# Reshaping a minibinder against nucleoside triphosphate pyrophosphohydrolase

The starting design is a 93-residue minibinder that lays two helices and a long loop against its target, a nucleoside triphosphate pyrophosphohydrolase. All the structures and outcomes described here come from modelling, and none has been checked at the bench.

Target sequence: MTTEHKLMCSKILQHYGKGPQLHKLVEECCELGQAAMKFDYKQTSTNAENLFEELADVKIMIEQISSAIDGLSHEHINEIIDYKLKRQLERIKNERNII

Starting binder: MSLKEREKKVYKADGEAMKKLADEILRLVKEGKTDAKTALLVYLKGAKDYYAKGHRALYGKAPPASELSGDPKYPPEFEKEIKKFKERLKKLQ

Predicted starting complex, target first:
């Protein structure tokens, strides 16, 4: 997300408020799930483009909601991401070492 | 290097990042692409992000939510840059 994207997200969040935008996040997640299943079933360029549209919608909502929680920052999310990725790589190493 | 020396180095680097963010946001205000209220909100959120990033680098984890809620008290390097941004933004009004 660019600084311009963050400014636009902030303006939208100011207009609707945290509650409605949290509901919108749920809606966009459901739409992403549908697009993902369609692409997995039939991998056409149309289904790929629709998948990327729904991915973009969810990224927009993530930016708004992660900015809306007092006391929490994008860096708190990055900390969780870092932990989860390191944990997954350790699982992969352990799978290779079972032999 | 002592923890106090590491803190100074990290907060100085964060201060430079905040100067760059301020320049970018104020340029967009001058261009009419955003308003002063939105600019202030996004700048202050950016300050929290840089502080939390520095805190992770220094102490291995982000600060607790209670430390960043409301109007947090930042190191002098941050407070200086926030004050400068607010003054520059007011002059554009």
């Amino acid at each position: 997300m660019t600084t311009e994207h963050k400014l636009m997200c902030s303006k939208i969040l100011q207009h609707y408020g945290k509650g409605p935008q949290l509901h919108k996040l749920v809606e966009e997640c459901c739409e992403l799930g549908q697009a993902a299943m369609k692409f997995d079933y039939k991998q056409t360029s149309t289904n790929a483009e629709n998948l990327f549209e729904e991915l973009a919608d969810v990224k927009i909502m993530i930016e708004q909601i992660s900015s809306a929680i007092d006391g929490l920052s994008h860096e708190h999310i990055n900390e969780i991401i870092d932990y989860k990725l390191k944990r997954q790589l350790e699982r992969i190493k352990n799978e290779r070492n079972i032999i | 290097m002592s923890l106090k020396e590491r803190e100074k180095k990290v907060y100085k680097a964060d201060g430079e990042a905040m100067k760059k963010l301020a320049d970018e946001i104020l340029r967009l205000v001058k261009e009419g692409k955003t308003d002063a209220k939105t600019a202030l909100l996004v700048y202050l959120k950016g300050a929290k992000d840089y502080y939390a990033k520095g805190h992770r680098a220094l102490y291995g984890k982000a600060p607790p939510a209670s430390e960043l809620s409301g109007d947090p008290k930042y190191p002098p390097e941050f407070e200086k840059e926030i004050k400068k941004f607010k003054e520059r933004l007011k002059k554009l009004q």

At one end of the interface, the binder's first helix and the beginning of its second meet the target's N-terminal helix, with binder Leu28, Thr34, Thr38 and Val42 gathered around target Leu7. The second helix continues past the target loop from Ile69 to Ser73 and reaches an acidic helix, where binder Arg56 forms salt bridges with target Glu75 and Asp82. The binder's long loop then runs back along target His76, Leu72 and Gly71.

Each variant is compared with the parent sequence, meaning the best design up to that point.

## 1. S69T

Ser69, in the binder's long loop, only brushes target Asp70 and Gly71. Following S69T, the binder is predicted to hold the target about as tightly as the parent sequence. Threonine rests against Asp70, but an extra methyl group beside a carboxylate probably offers little. Serine stays.

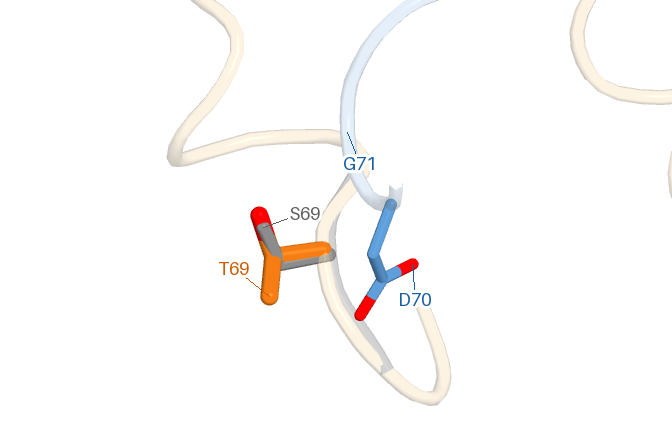
S69T beside target Asp70 and Gly71, with the old side chain in gray, the new one in orange and target residues in blue. These views use one predicted model apiece and draw its polar contacts as dashes; the discussion ignores those that don't recur across predictions.

## 2. E24D+V42L+K61Y+A65D

In the binder, Glu24 hydrogen-bonds to target Thr3, Val42 lies against target Lys6 and Leu7, Lys61 grazes target Glu79, and Ala65 sits on target Gly71 and Leu72. This variant is predicted to be a far weaker binder than the parent sequence. The model cannot place it reliably on the target, so there are no new contacts to interpret and no single substitution to blame. All four are dropped.

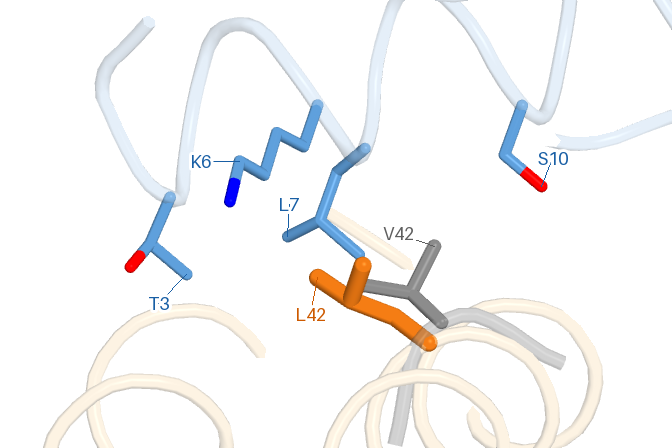
V42L with target Thr3, Lys6, Leu7 and Ser10.

## 3. A65M

Binder Ala65 offers only a methyl side chain to target Gly71 and Leu72. With A65M, engagement with the target is expected to intensify. Methionine keeps those contacts and extends to target His76, while binder Ile25 picks up target Thr3 and binder Arg56 gains a salt bridge to target Glu79. The long, flexible, nonpolar side chain probably covers surface that alanine cannot reach. A65M enters the parent sequence.

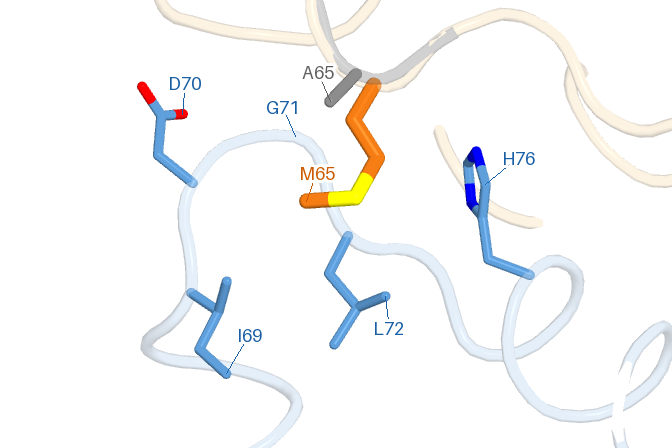
A65M with target Ile69, Asp70, Gly71, Leu72 and His76.

## 4. L41E

Leu41, on the binder's second helix, leans against target Gln14. After L41E, the binder is predicted to grip the target less tightly. Glutamate hydrogen-bonds to target Ser10 and Gln14, but the contacts of binder Arg56 with Glu79 and binder Met65 with His76 disappear. The new bonds may not repay the cost of stripping water from a carboxylate. Leucine is retained.

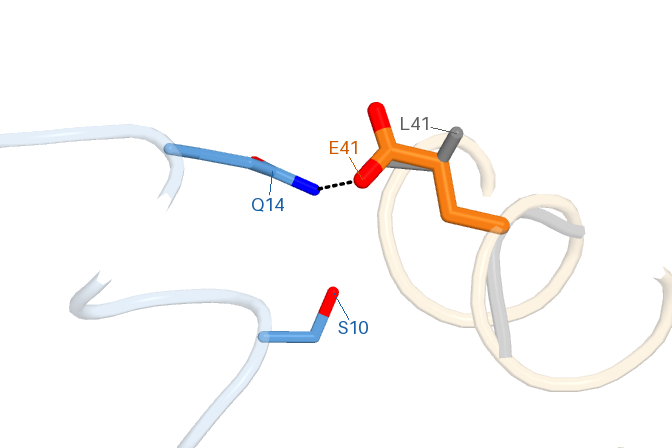
L41E with target Ser10 and Gln14.

## 5. L41A

Here the same binder leucine, lying against target Gln14, is cut back to alanine. The L41A variant is computed to bind much as the parent sequence does. Alanine hardly reaches target Ser10 or Gln14, and binder Asp49 loses a hydrogen bond to target His74, while binder Thr38 gains contact with target Lys11. Leucine's bulk seems dispensable, which suggests that glutamate's difficulty is its charge. The substitution is not kept.

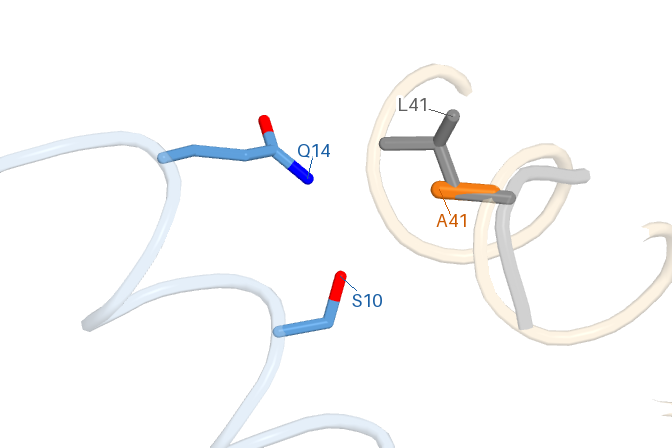
L41A with target Ser10 and Gln14.

## 6. L28F

Leu28, on the binder's first helix, covers target Glu4 and Leu7. With L28F, modelled engagement with the target strengthens. Phenylalanine has the same partners, and binder Ile25 loses touch with target Thr3, so the gain does not come from reaching new residues. A flat ring may simply fit better over Leu7 and the aliphatic part of Glu4. L28F is carried forward.

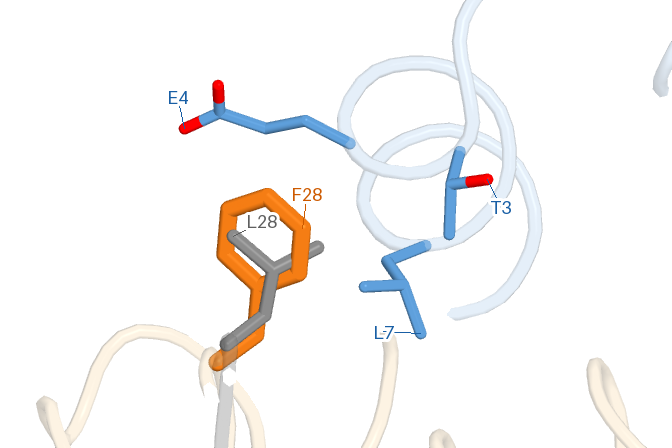
L28F with target Thr3, Glu4 and Leu7.

## 7. A52T

Ala52, further along the binder's second helix, sits against target Glu75. Following A52T, the binder is expected to bind far less tightly. Threonine touches both Glu75 and target His76, and binder Asp49 gains a hydrogen bond to target Ser73, but binder Arg56, Ala62 and Met65 all lose contacts on that target helix. A branched side chain probably wedges the surfaces apart, and threonine also suits a helix less well. Alanine remains.

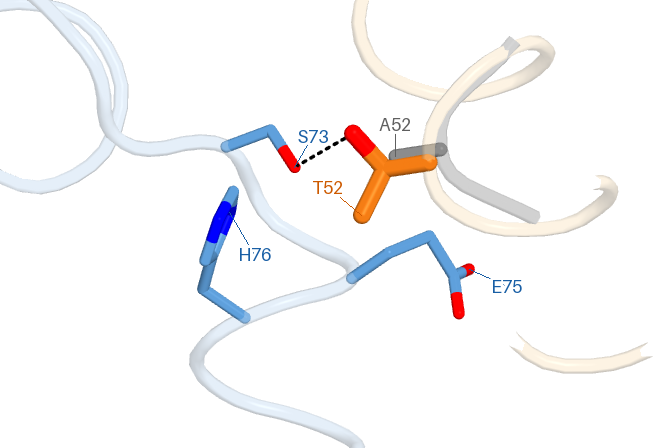
A52T with target Ser73, Glu75 and His76.

## 8. L41I+K45Q+A62T+F78I

Binder Leu41 contacts target Gln14, and binder Lys45 rests on target Ser67. In the long loop, Ala62 touches target Glu75 and His76 and hydrogen-bonds through its backbone to target Glu79. Phe78, on the binder's third helix, has no lasting contact with the target. This variant is a stronger binder than the parent sequence in the predictions.

Ile41 stays against Gln14, and Ile78 remains outside the interface. Gln45 hydrogen-bonds to the backbone of target Leu72 and lies against target His74. Thr62 keeps alanine's contacts and adds a side-chain hydrogen bond to Glu79, while neighboring Pro63 settles against His76. A closer fit along this stretch could explain the gain, but the credit cannot be divided among the substitutions. All four join the parent sequence.

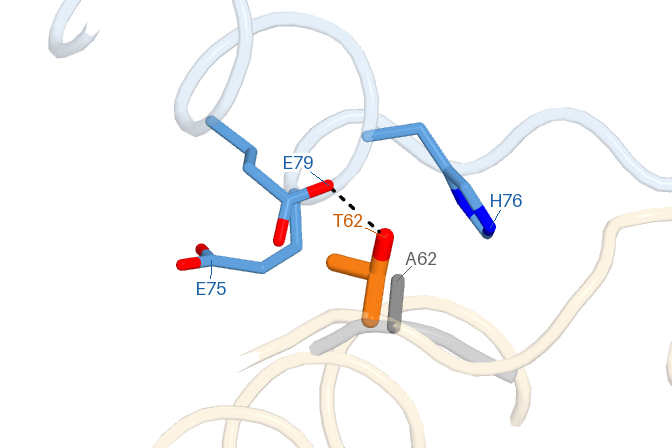
A62T with target Glu75, His76 and Glu79.

## 9. K48G

Binder Lys48 stretches along target Gly71, Leu72 and Ser73 and hydrogen-bonds to the Leu72 backbone. With K48G, predicted engagement holds steady. Glycine merely skims Ser73, and binder Gln45 also loses its bond to Leu72. These contacts apparently add little, perhaps because a mobile lysine pays for being held in place. Lysine nevertheless stays.

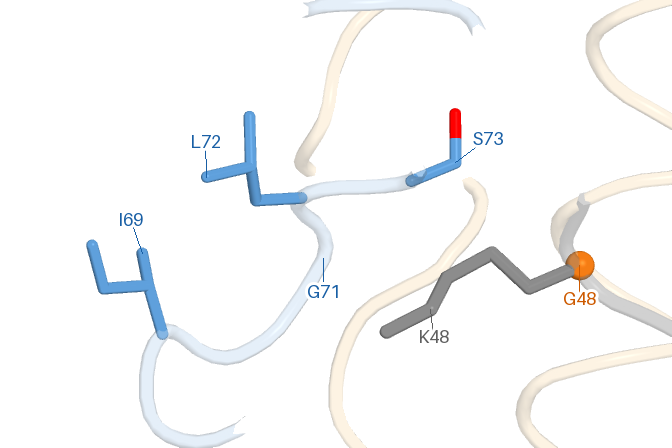
K48G with target Ile69, Gly71, Leu72 and Ser73.

## 10. F28H

The ring of binder Phe28 lies over target Glu4 and Leu7. After F28H, the binder is expected to bind about as tightly as the parent sequence. Histidine keeps both partners despite being smaller and more polar, suggesting that a flat ring matters more here than sheer hydrophobicity. Phenylalanine is retained.

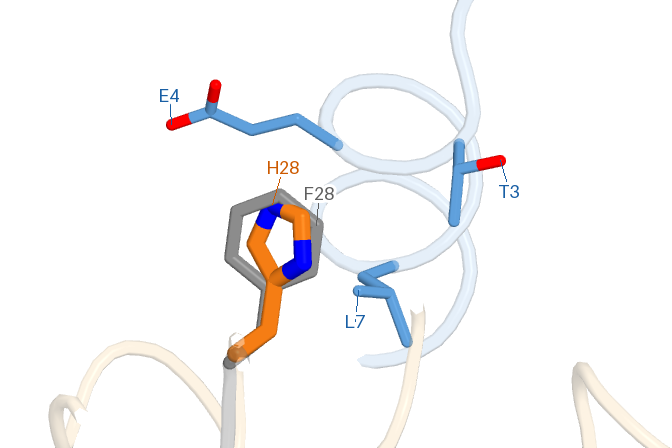
F28H with target Thr3, Glu4 and Leu7.

## 11. A52I

Binder Ala52, against target Glu75, now becomes isoleucine. The A52I variant is modelled as a much weaker binder. Isoleucine still touches Glu75, and binder Asp49 gains contacts with target Ser73 and Glu75, but binder Gln45 and Lys48 lose their bonds to target Leu72. Since polar threonine and nonpolar isoleucine fare similarly, their shared bulk and branching are the likely problem. Alanine stays.

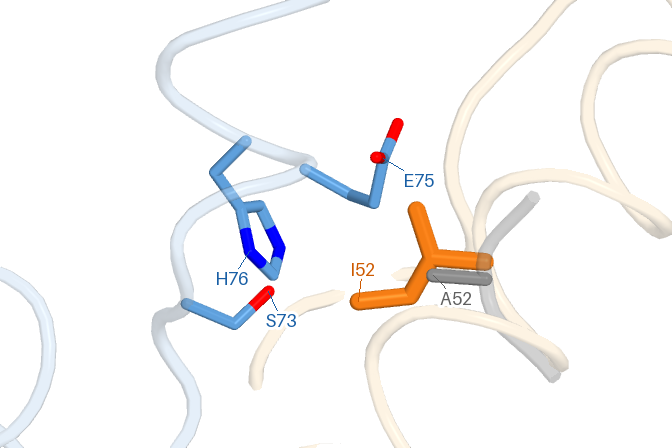
A52I with target Ser73, Glu75 and His76.

## 12. A39G

Ala39, on the binder's second helix, is only marginally in contact with target Leu7. With A39G, computed engagement is essentially unchanged. Glycine is just as peripheral, and the loss of binder Lys37's contact with target Gln14 and Gln45's bond to Leu72 carries no evident cost. The methyl group seems to contribute little. The parent sequence stands.

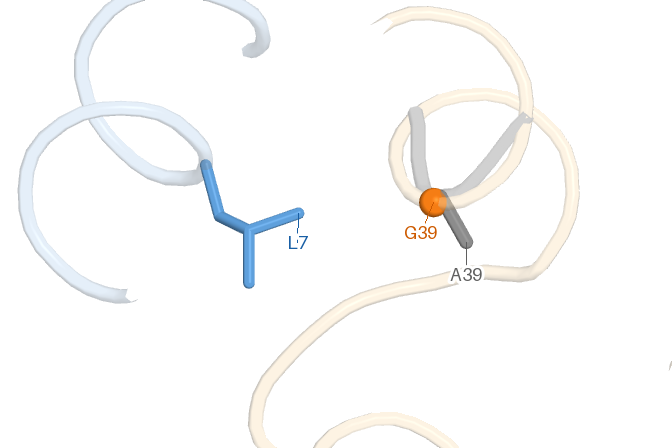
A39G with target Leu7.

## 13. D49E

Binder Asp49 lies against target His74 and hydrogen-bonds to both its backbone and its side chain. Following D49E, the binder is predicted to bind less tightly. Glutamate touches target Ser73 and bonds to the backbone of His74 and Glu75, but gives up the imidazole bond, and binder Gln45, Lys48 and Pro63 lose contacts. L41A loses that imidazole bond without penalty, so the likelier cause is a poorer overall fit for the longer side chain. Aspartate remains.

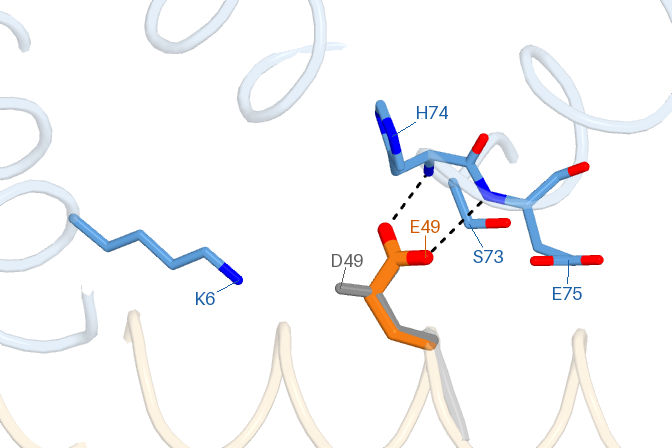
D49E with target Lys6, Ser73, His74 and Glu75.

## 14. F28Y

This substitution adds a hydroxyl to binder Phe28, which covers target Glu4 and Leu7. The F28Y variant shows no clear difference from the parent sequence in predicted binding. Tyrosine keeps both contacts and forms no new hydrogen bond to the target, while binder Gln45 again releases Leu72. The ring probably does the work, as with histidine. Phenylalanine stays.

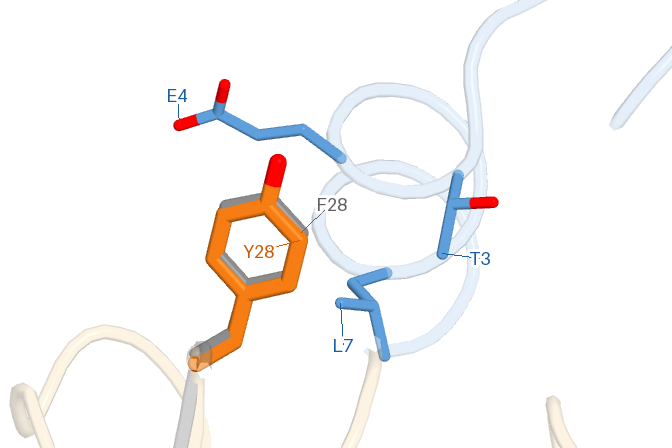
F28Y with target Thr3, Glu4 and Leu7.

## 15. T62V

Binder Thr62 nestles against target Glu75, His76 and Glu79, bonding to Glu79 through both backbone and hydroxyl. With T62V, engagement is expected to remain level. Valine, nearly identical in shape, keeps the packing and the backbone bond, although binder Gln45, Lys48 and Pro63 shed contacts. The hydroxyl therefore looks dispensable and is unlikely to explain the gain in variant 8 by itself. Threonine is retained.

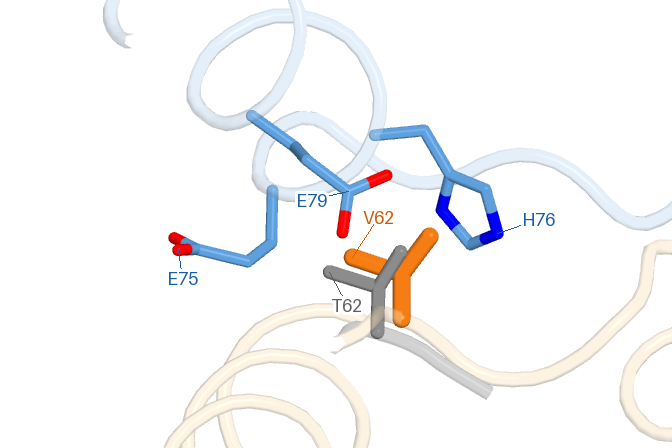
T62V with target Glu75, His76 and Glu79.

## 16. I25Y

Ile25, on the binder's first helix, touches target Thr3. After I25Y, the binder is computed to bind far less tightly. Tyrosine reaches target Leu7 as well as Thr3, and binder Phe28 now also meets Thr3, while binder Lys37, Gln45 and Lys48 lose contacts. Similar losses occur in neutral variants, so they hardly explain the drop. The large ring may crowd this corner or disturb the binder's own helix packing. Isoleucine stays.

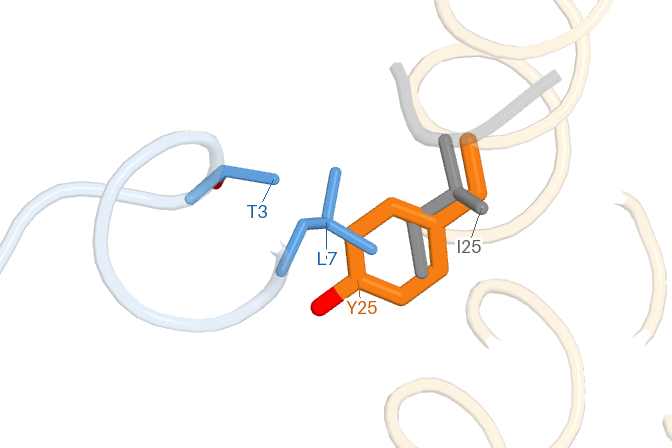
I25Y with target Thr3 and Leu7.

## 17. T34I+K37D+V42Y+T62P

In the binder, Thr34 touches target Leu7, Lys37 touches target Gln14, Val42 lies on target Lys6 and Leu7, and Thr62 bonds to target Glu79. Predicted engagement falls sharply in this variant.

Ile34 and Tyr42 keep their partners, Asp37 all but leaves Gln14, and binder Thr38 shifts from Leu7 toward target Ser10 and Lys11. Pro62, having neither an amide hydrogen nor a hydroxyl, loses both bonds to Glu79, as well as contact with target Glu75. The missing backbone bond and crowding by tyrosine are plausible causes, but neither is isolated. None of the substitutions is kept.

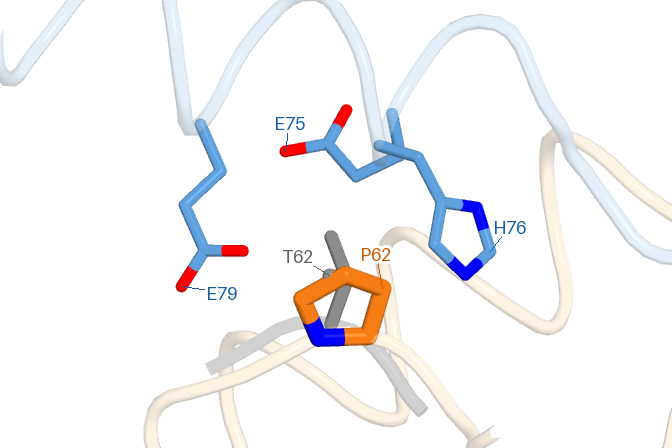
T62P with target Glu75, His76 and Glu79.

## 18. A39W

Binder Ala39, at the fringe of target Leu7, now receives a large indole. The A39W variant is predicted to be a far weaker binder than the parent sequence. Tryptophan makes scarcely any contact with Leu7. Binder Lys33 gains a salt bridge to target Glu4, but binder Asp35 loses its bridge to target Lys11, and Met65 leaves target His76. Since glycine is tolerated, the likely trouble is bulk that displaces neighboring residues. Alanine remains.

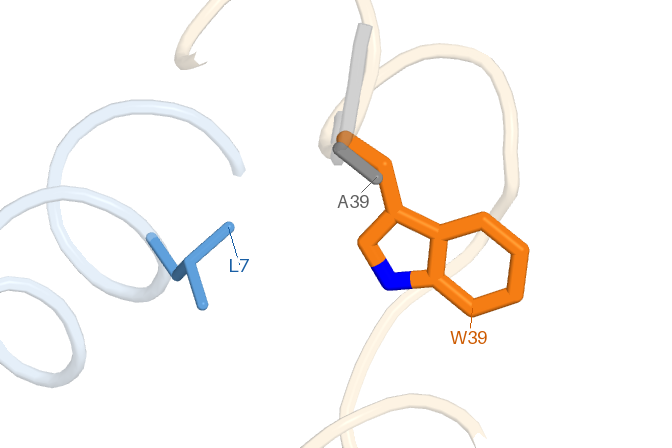
A39W with target Leu7.

## 19. F28M+I41A+K53N+L68I

Binder Phe28 covers target Glu4 and Leu7, while binder Ile41, Lys53 and Leu68 touch target Gln14, Glu75 and Gly71, respectively. With these substitutions, modelled engagement weakens.

Met28 adds contact with target Thr3, Ala41 largely withdraws from Gln14, Asn53 hydrogen-bonds to Glu75, and Ile68 stays on Gly71. Binder Met65 loses target His76. Giving up the ring at 28 or the positive charge beside Glu75 could be responsible, though the effects cannot be separated. The parent sequence is unchanged.

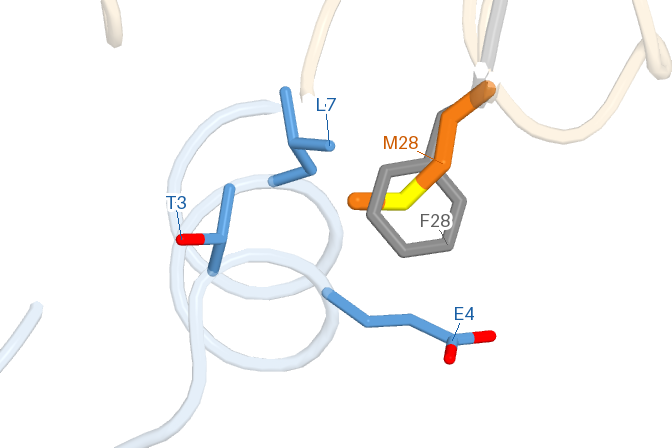
F28M with target Thr3, Glu4 and Leu7.

## The resulting design

The best design is variant 8, which carries L28F+L41I+K45Q+A62T+A65M+F78I relative to the start. It is predicted to bind far more strongly than the starting design, and its interface is modelled with confidence.

Final binder: MSLKEREKKVYKADGEAMKKLADEILRFVKEGKTDAKTALIVYLQGAKDYYAKGHRALYGKTPPMSELSGDPKYPPEIEKEIKKFKERLKKLQ

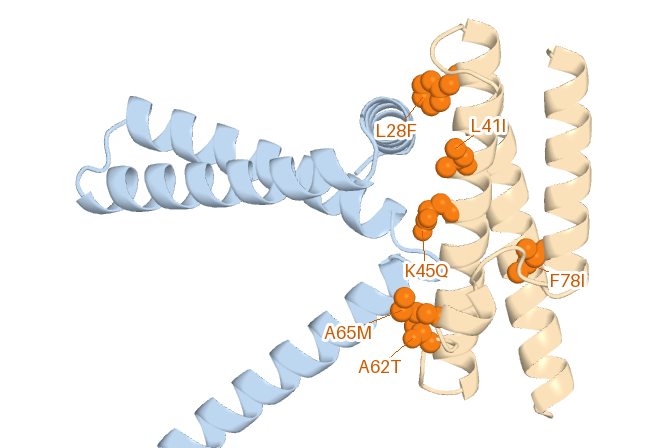
The whole final complex, with the target in pale blue, the binder in pale orange and the side chains that differ from the start as orange spheres.

## What this target wants from a binder

The predictions favor an aromatic ring at binder position 28, over target Glu4 and Leu7, where phenylalanine, histidine and tyrosine serve about equally. At position 65 they favor the nonpolar reach of methionine across target Gly71, Leu72 and His76. These are the two gains traceable to single substitutions.

Between those sites, the models prefer a close fit, with the short carboxylate of binder Asp49 at target His74 and the small Ala52 against target Glu75. Threonine or valine suits position 62, both preserving the backbone bond to target Glu79. The best design also retains salt bridges from binder Asp35 to target Lys11 and from binder Arg56 to target Glu75 and Asp82, although neither residue is varied here.

The predictions argue against branched side chains at binder position 52, large rings at 25 and 39, and glutamate at 41 or 49. They are tolerant of smaller side chains at 39, 41 and 48. An added hydrogen bond or contact is a poor guide on this surface, since several variants gain one and are still predicted to bind more weakly.